Mutations in a minibinder directed at an ATP-dependent DNA ligase family protein

The target was an ATP-dependent DNA ligase family profile domain-containing protein from the TACK group.

Target sequence: MKLKRDYRAELTDTLDLVVVGAFYGRGRKAGIPSSFLMAVYDPERDVFKTVCKVGTGFTDEQLAYANKLIEGYRVDRKPARVESLMKPDFWVEPKVVWEITAAEITLSPIHTCAFNVIERNTGLALRFPRFIRFREDKAAEDATTEKEVIEMYKRQRHAVS

Starting binder sequence: MSPEVREQYRRGIAQRGVDMSDNEFDNFAETFRRVLAIRGLGSADRFSEAKADEFVEMWREVQ

Predicted starting complex, target first:
């Protein structure tokens, strides 16, 4: 389907992101988490900052396993190391890493990744995020960093401009 | 948020074609309040059509 030139700039890399919260589904999936609040790591402050909410890319079996993985890390309050403006249905200790792809990085008034770095009172977010696979081989501190996302955003802007 | 203001937002959101469960609304209303405060855009404790517009735009961006 691609023309000689893509319709818009696209990310070429995937991201390894940490699960920090979950949202229940609706209808047939009421009471079952179906999307997840994902965060990048900031090693300078030792905190996790949100960058997207992912709810697609899972097979039914993968979604069931995703929920199994996070159940042991479910907590009643936002973890101290998590910075989030969004309130999920429940919080998750930042331990579980998933590989995520997205179409692009956009400015966001809602997510905390790179907040106030590119524009005032604005962070960065992934557009059209999709789950790719579990990364049980990675610790949370091995996740994609805030600096890496800032660099990806800057490269994205140069490719377009 | 008072029950009256909550109902005003729920009606305004529905009029804009957005369907939210009570739980989705209550969680996102907290997000909305925090974003308004950080950006200096007023209080979520009072309804306006402009705030309903902003609420819906933000909600759609995170879907």
């Amino acid at each position: 389907m691609k023309l000689k030139r893509d319709y818009r700039a696209e990310l070429t890399d995937t991201l390894d992101l940490v699960v920090v919260g979950a949202f229940y589904g609706r209808g047939r999936k009421a009471g079952i988490p179906s999307s997840f609040l994902m965060a990048v790591y900031d090693p300078e402050r030792d905190v996790f900052k949100t960058v997207c909410k992912v709810g697609t890319g899972f097979t039914d079996e993968q979604l069931a396993y995703a929920n199994k993985l996070i159940e042991g890390y479910r907590v009643d309050r936002k973890p101290a190391r998590v910075e989030s403006l969004m309130k999920p249905d429940f919080w998750v200790e930042p331990k579980v890493v998933w590989e995520i792809t997205a179409a692009e990085i956009t400015l966001s008034p809602i997510h905390t990744c790179a907040f106030n770095v590119i524009e005032r009172n604005t962070g960065l977010a992934l557009r059209f995020p999709r789950f790719i696979r579990f990364r049980e081989d990675k610790a949370a501190e091995d996740a994609t960093t805030e600096k890496e996302v800032i660099e990806m955003y800057k490269r994205q802007r140069h490719a377009v401009s | 948020m008072s029950p009256e203001v909550r109902e005003q937002y729920r009606r305004g959101i529905a009029q804009r074609g957005v369907d939210m469960s009570d739980n989705e609304f209550d969680n996102f209303a907290e997000t909305f309040r925090r974003v308004l405060a950080i950006r200096g855009l007023g209080s979520a404790d009072r309804f306006s059509e402009a705030k309903a517009d902003e609420f819906v735009e933000m909600w759609r961006e995170v879907q």

All structures and effects on binding were computed with a predictive model, and none was measured.

Design 1. E61I, in helix 3, left predicted binding essentially unchanged, and the starting sequence remained the template. E61 had only grazed target P109, whereas isoleucine rested against it. A nonpolar side chain suits a proline ring, but the closer contact brought no evident benefit.

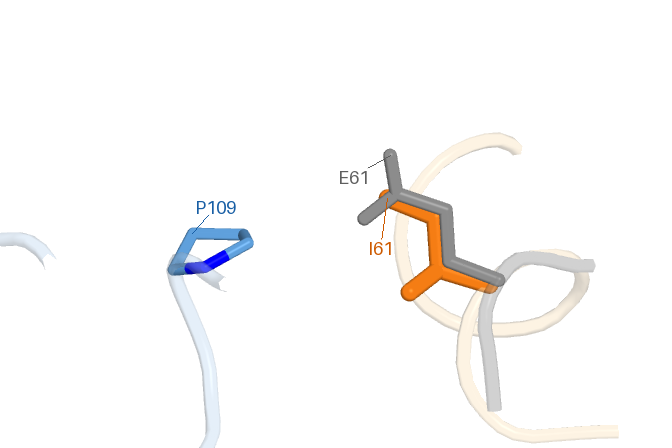
E61I beside target P109, with the old side chain in gray, the new one in orange and the target in blue. In every panel, a dashed line is a polar contact in that particular model; the text follows the consensus of the predictions, so the two can differ.

Design 2. E57D, also in helix 3, made little difference to the modelled interface and was not retained. The mutation shortened the side chain while preserving its charge, and neither residue had a persistent contact with the target.

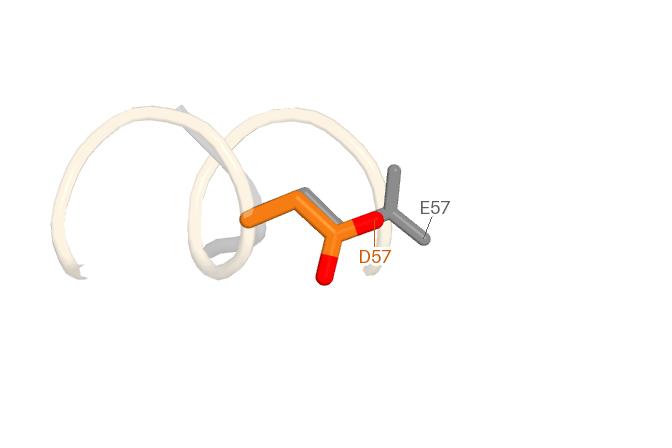
E57D, with no target residue near enough to be shown.

Design 3. R39Q, in helix 2, was predicted to diminish binding, so the template was kept. R39 had lain against target P109, but the glutamine variant could not be placed reliably on the target. The reach or charge of arginine may have mattered, although its contact with proline did not reveal which.

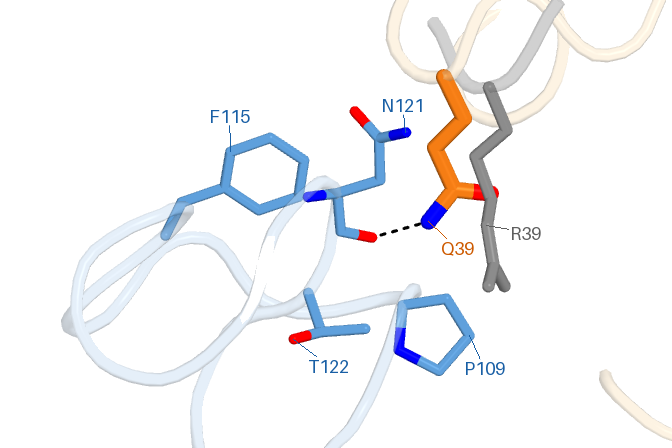
R39Q with target P109, F115, N121 and T122.

Design 4. With I13V/S21D, the modelled interface improved, and this design became the template. Position 13, in helix 1, had no lasting target contact before or after. Loop residue S21 had brushed target R26, and aspartate brushed G27 as well; elsewhere, binder R39 gained a contact with target N121. A negative charge near target R26 may have helped, but no salt bridge appeared at position 21, and neither mutation was tested alone.

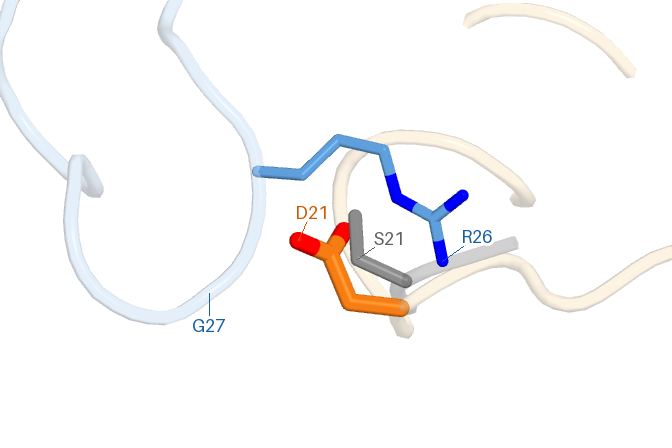
S21D near target R26 and G27.

Design 5. Predicted binding was much weaker with E24Q/F28R/V35S, all in helix 2, and the mutations were discarded. In the template, E24 formed a salt bridge with target R26, F28 lay against target I110, and V35 met target L85 and I110. The variant had no dependable binding orientation. Neutralizing the acid and placing polar groups against a hydrophobic patch could each have contributed.

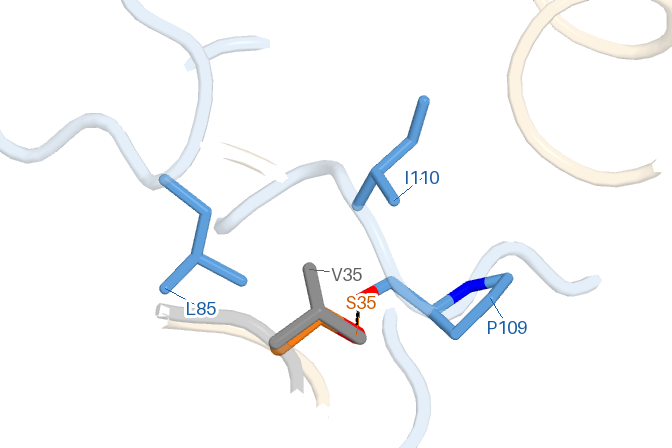
V35S with target L85, P109 and I110.

Design 6. E24M/R34V, in helix 2, caused the modelled interface to deteriorate sharply and was not adopted. Methionine could not maintain the salt bridge from E24 to target R26, and the short valine scarcely reached target L85, against which R34 had rested. Binder N27 also lost its hydrogen bond to target K87, while binder V35 and R39 lost contact with target I110 and N121, respectively. These wider losses suggested a shift in how the helix sat.

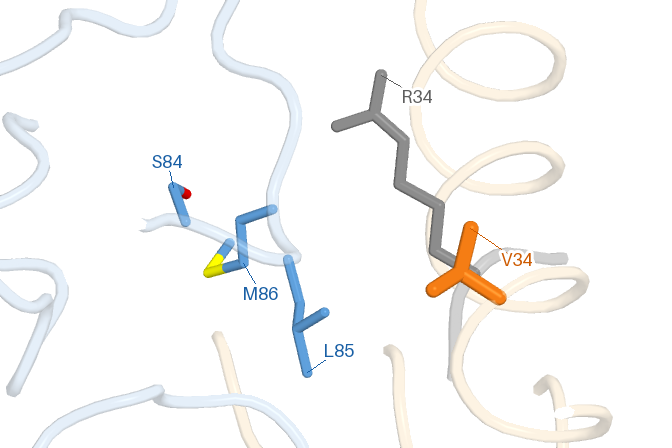
R34V beside target S84, L85 and M86.

Design 7. M20W/I38T/V62I was predicted to diminish binding greatly, leaving the template as it was. Loop residue M20 had lightly touched target R26, I38 in helix 2 had met target L85 and F115, and V62 in helix 3 had met target M86 and I110. No reliable complex was obtained. Added bulk at positions 20 and 62, or a hydroxyl at the nonpolar site of position 38, might have been responsible.

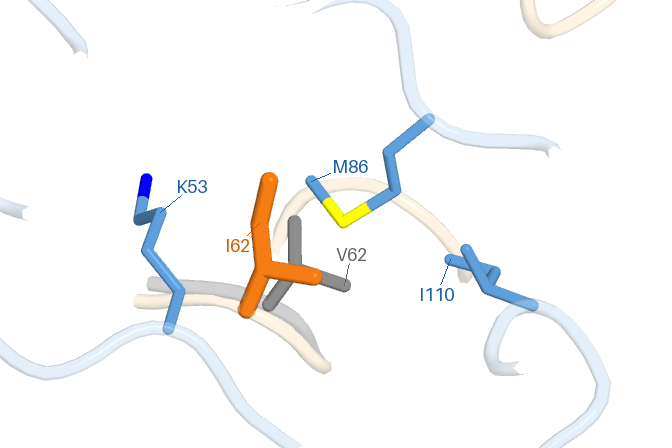
V62I, superimposed on the template's pose, with target K53, M86 and I110.

Design 8. R34N, in helix 2, was predicted to boost binding and was carried into the template. Asparagine preserved the contact that arginine had made with target L85 and added a hydrogen bond to that residue's backbone. As the only mutation, it accounted for the gain, probably because its short side chain held an amide at a suitable distance from the target's main chain.

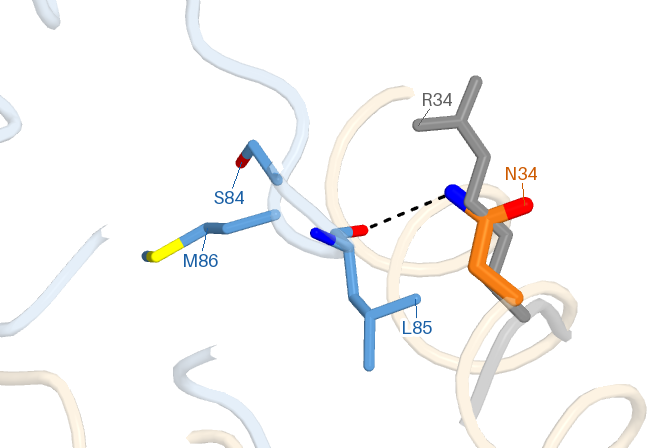
R34N beside target S84, L85 and M86.

Design 9. D21T/N23R/E57R/E61L gave stronger predicted binding and became the template. In helix 2, N23 had hydrogen-bonded to target D89, whereas the longer arginine lay along target Y24 and D89, an aromatic and acidic pair well suited to its flat, cationic end. In helix 3, R57 came just within reach of target P109, and L61 kept the contact with P109 that E61 had by then acquired. Loop residue T21 grazed target R26 as aspartate had, so an acid there was evidently dispensable. R23 was a plausible source of the gain, but its contribution was not isolated.

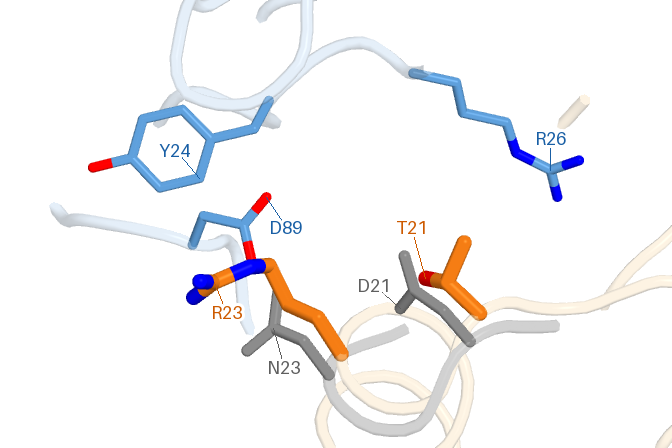
N23R and D21T with target Y24, R26 and D89.

Design 10. A50E, in helix 3, had no appreciable effect on predicted binding and was not carried forward. Neither alanine nor glutamate engaged the target consistently, which probably explained why the added charge was tolerated.

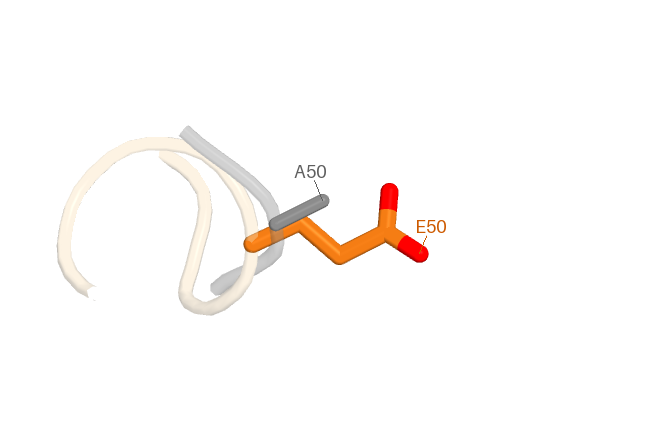
A50E, with no target residue in drawing range.

Design 11. The modelled interface of D19I/N27K deteriorated markedly, and the template stood. Loop position 19 kept its backbone hydrogen bond to target R26 but lost the salt bridge. In helix 2, the hydrogen bonds from N27 to target K87 and D89 gave way to simple packing of lysine against K87, P88 and D89. Binder E24 gained packing against target R26, and binder E30 a salt bridge with target K87, but these apparently could not offset the lost polar interactions.

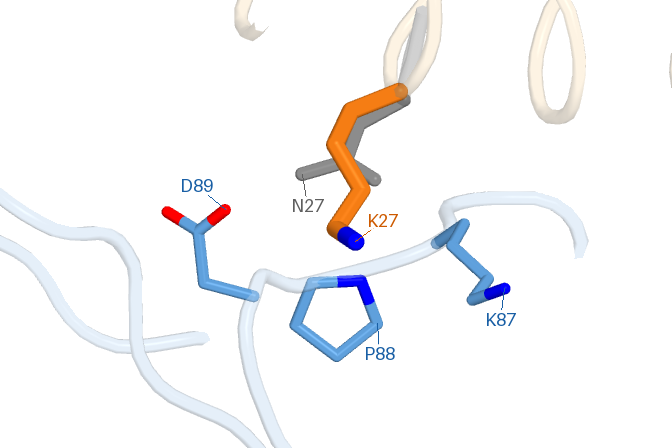
N27K against target K87, P88 and D89.

Design 12. With I38V, in helix 2, predicted binding stayed about level, and the template kept isoleucine. The smaller valine still met target F115 but no longer rested on target L85. That contact thus seemed expendable at this position, at least while a nonpolar side chain remained against F115.

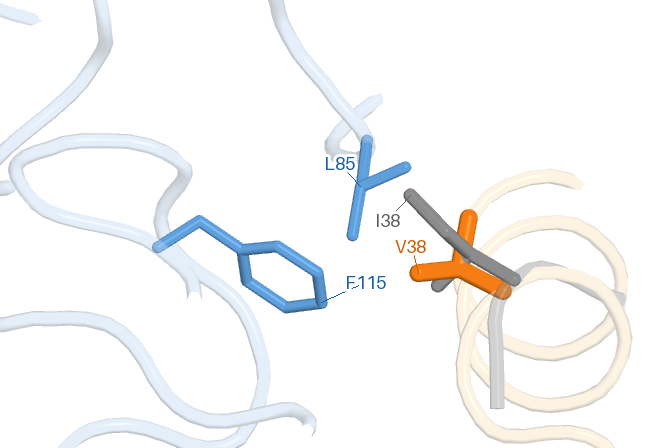
I38V with target L85 and F115.

Design 13. F28M/M58L/V62S improved the modelled interface and was adopted as the template. In helix 3, M58 had contacted target I110, and leucine spanned both P109 and I110. S62 gave up the packing of valine against target M86 and I110 but retained the backbone hydrogen bond to target K53. In helix 2, F28 no longer had a stable target contact, and methionine made none. The gain came despite the loss of the hydrogen bond from binder N27 to target K87 and of the contact between binder V35 and target I110. A better fit of leucine was one possible reason, though the mutations were not separated.

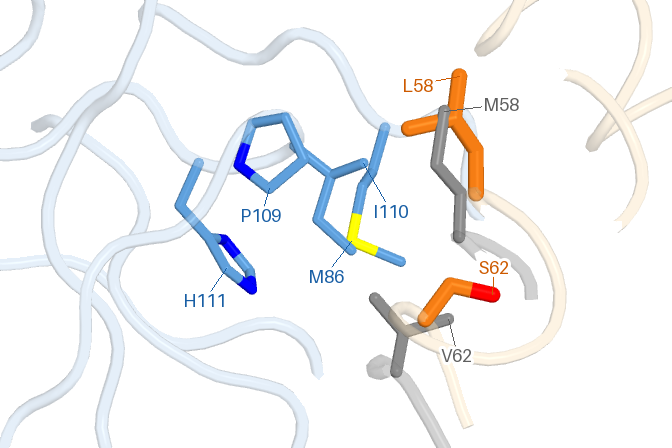
V62S and M58L with target M86, P109, I110 and H111.

Design 14. R23Q/E30A/T31N/L58V made predicted binding far weaker and was rejected. In helix 2 of the template, R23 lay against target Y24 and now formed a salt bridge with target D89, E30 leaned on target K87, and T31 touched target M86 while hydrogen-bonding to the K87 backbone. L58, in helix 3, covered target P109 and I110. The variant's placement was uncertain, perhaps because charge pairing, hydrogen-bond geometry and nonpolar packing were disturbed together.

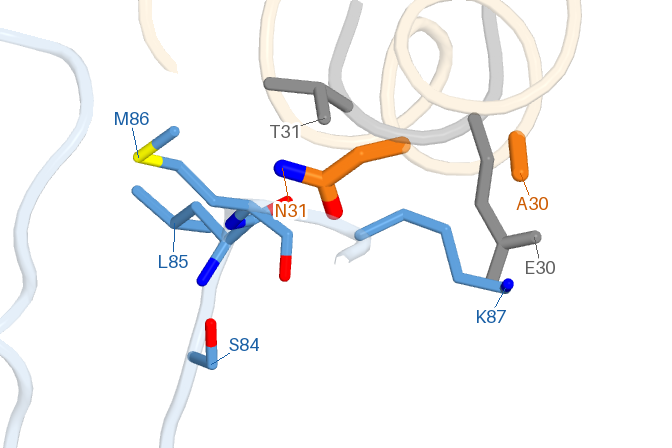
T31N and E30A, overlaid on the template's pose, with target S84, L85, M86 and K87.

Design 15. D19E/E30R/R39L/Q63L was predicted to diminish binding severely, and the template was retained. Binder D19 had paired with target R26, E30 and R39 had contacted target K87 and N121, respectively, and the terminal Q63 had skimmed target K53. The model did not settle on a bound arrangement. Losing R39 had been unfavorable in design 3 and may have been so again; repulsion between binder R30 and target K87 was another possibility.

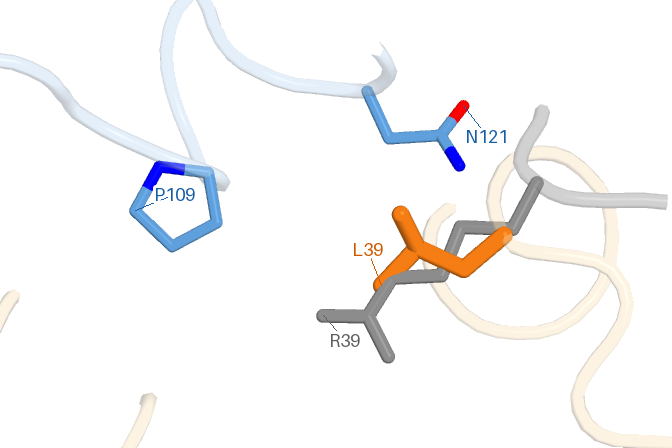
R39L, superimposed on the template's pose, with target P109 and N121.

Design 16. After V56A, in helix 3, the modelled interface was much the same, and the template did not change. Neither residue held a contact with the target, so trimming the side chain appeared to remove nothing the interface needed.

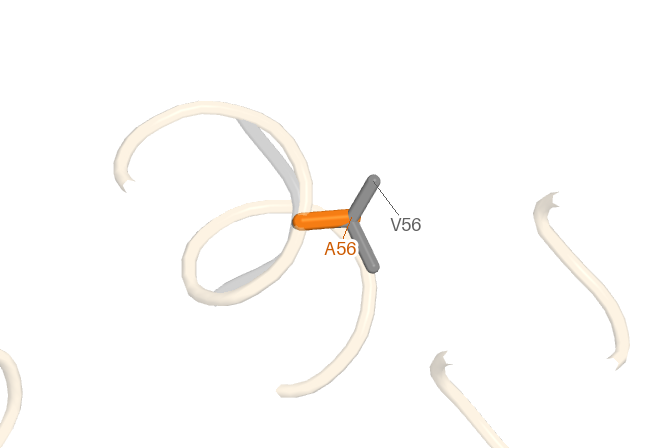
V56A, with no target residue close enough to appear.

Design 17. With E30D/N34L/L58V, the modelled interface deteriorated substantially, and the design was set aside. In helix 2, D30 gained a salt bridge with target K87, while L34 still touched target L85 but could not hydrogen-bond to its backbone. In helix 3, V58 kept target I110 and lost P109. Elsewhere, binder T31 gained packing and a hydrogen bond to the backbone at target L85, which binder V35 ceased to touch, and binder I38 replaced R39 against target N121. The new contacts evidently did not compensate. Loss of the N34 amide was a likely contributor, given design 8, but the other mutations could not be excluded.

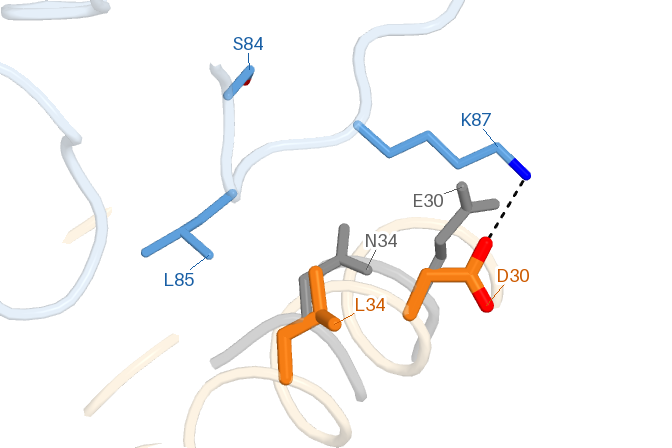
N34L and E30D with target S84, L85 and K87.

Design 18. Predicted binding was far weaker for E24I/N27H/R57K/L58F, which was not taken forward. In helix 2, E24 had supplied a salt bridge to target R26, and N27 had rested on target K87 while hydrogen-bonding to D89. In helix 3, R57 had been marginally in touch with target P109, and L58 had fitted against P109 and I110. No trustworthy placement emerged. Removal of the acid and crowding by the rings at positions 27 and 58 were both possible causes.

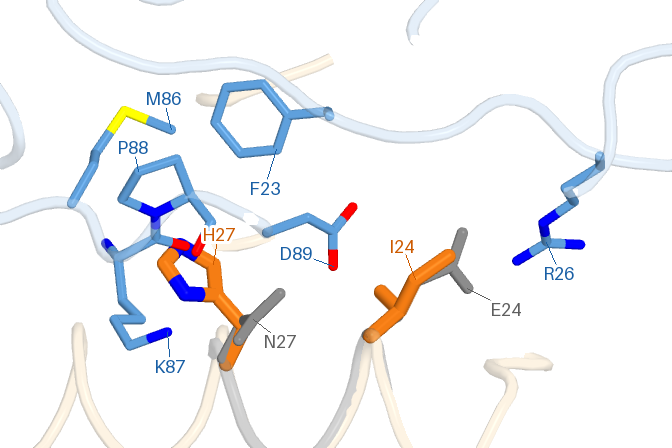
N27H and E24I, overlaid on the template's pose, with target F23, R26, M86, K87, P88 and D89.

Design 19. Q8R, in helix 1, was predicted neither to boost nor to diminish binding appreciably, and the template was kept. Glutamine had no sustained contact with the target, and the longer, charged arginine found none either.

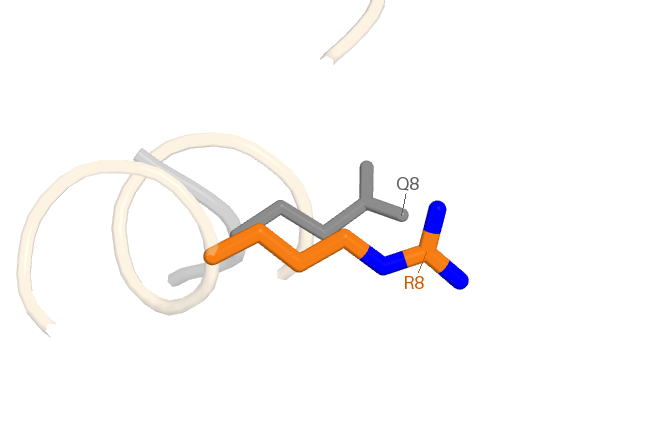
Q8R, with no target residue near enough to be drawn.

The best design overall was design 13, which differed from the start by I13V/S21T/N23R/F28M/R34N/E57R/M58L/E61L/V62S. Its predicted binding was much stronger than that of the starting binder, and its interface was modelled with confidence.

Final binder sequence: MSPEVREQYRRGVAQRGVDMTDREFDNMAETFRNVLAIRGLGSADRFSEAKADEFVRLWRLSQ

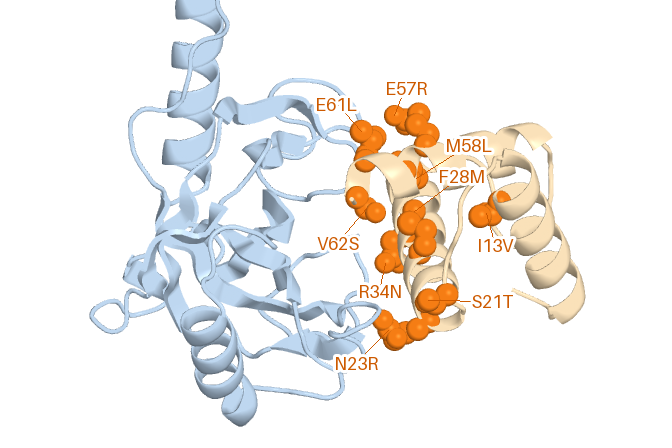
The final complex, with the target in pale blue, the binder in pale orange and the side chains that differ from the start as orange spheres.

Taken together, the predictions favored a binder that met the target's charged residues with complementary polar groups: acids at positions 19 and 24 for target R26, arginine at 23 for target Y24 and D89, and asparagine at 27 for target K87 and D89, with E30 also alongside K87. They favored short hydrogen-bonding side chains, T31 and N34, against the backbone of the target loop from L85 to K87, and arginine at 39, which finally lay against target N121. Single mutations directly supported the choices of N34 and R39; the other polar preferences were inferred from contacts and combined mutations.

Against the target's hydrophobic residues, the predictions favored medium-sized aliphatic side chains: valine at 35 for L85, isoleucine or valine at 38 for F115, and leucine at 58 for P109 and I110. Binder position 61 also met P109, though a nonpolar residue there brought no gain alone, and serine sufficed at 62 for the backbone hydrogen bond to target K53. The changes to avoid, by these predictions, were those found in the weaker designs, chiefly removing the acids facing target R26, replacing N27, T31 or R39, putting a nonpolar residue at 34 or a polar one at 35 or 38, and exchanging L58 for valine or phenylalanine. Single mutations without target contact, at positions 8, 50, 56 and 57, left predicted binding about where it was.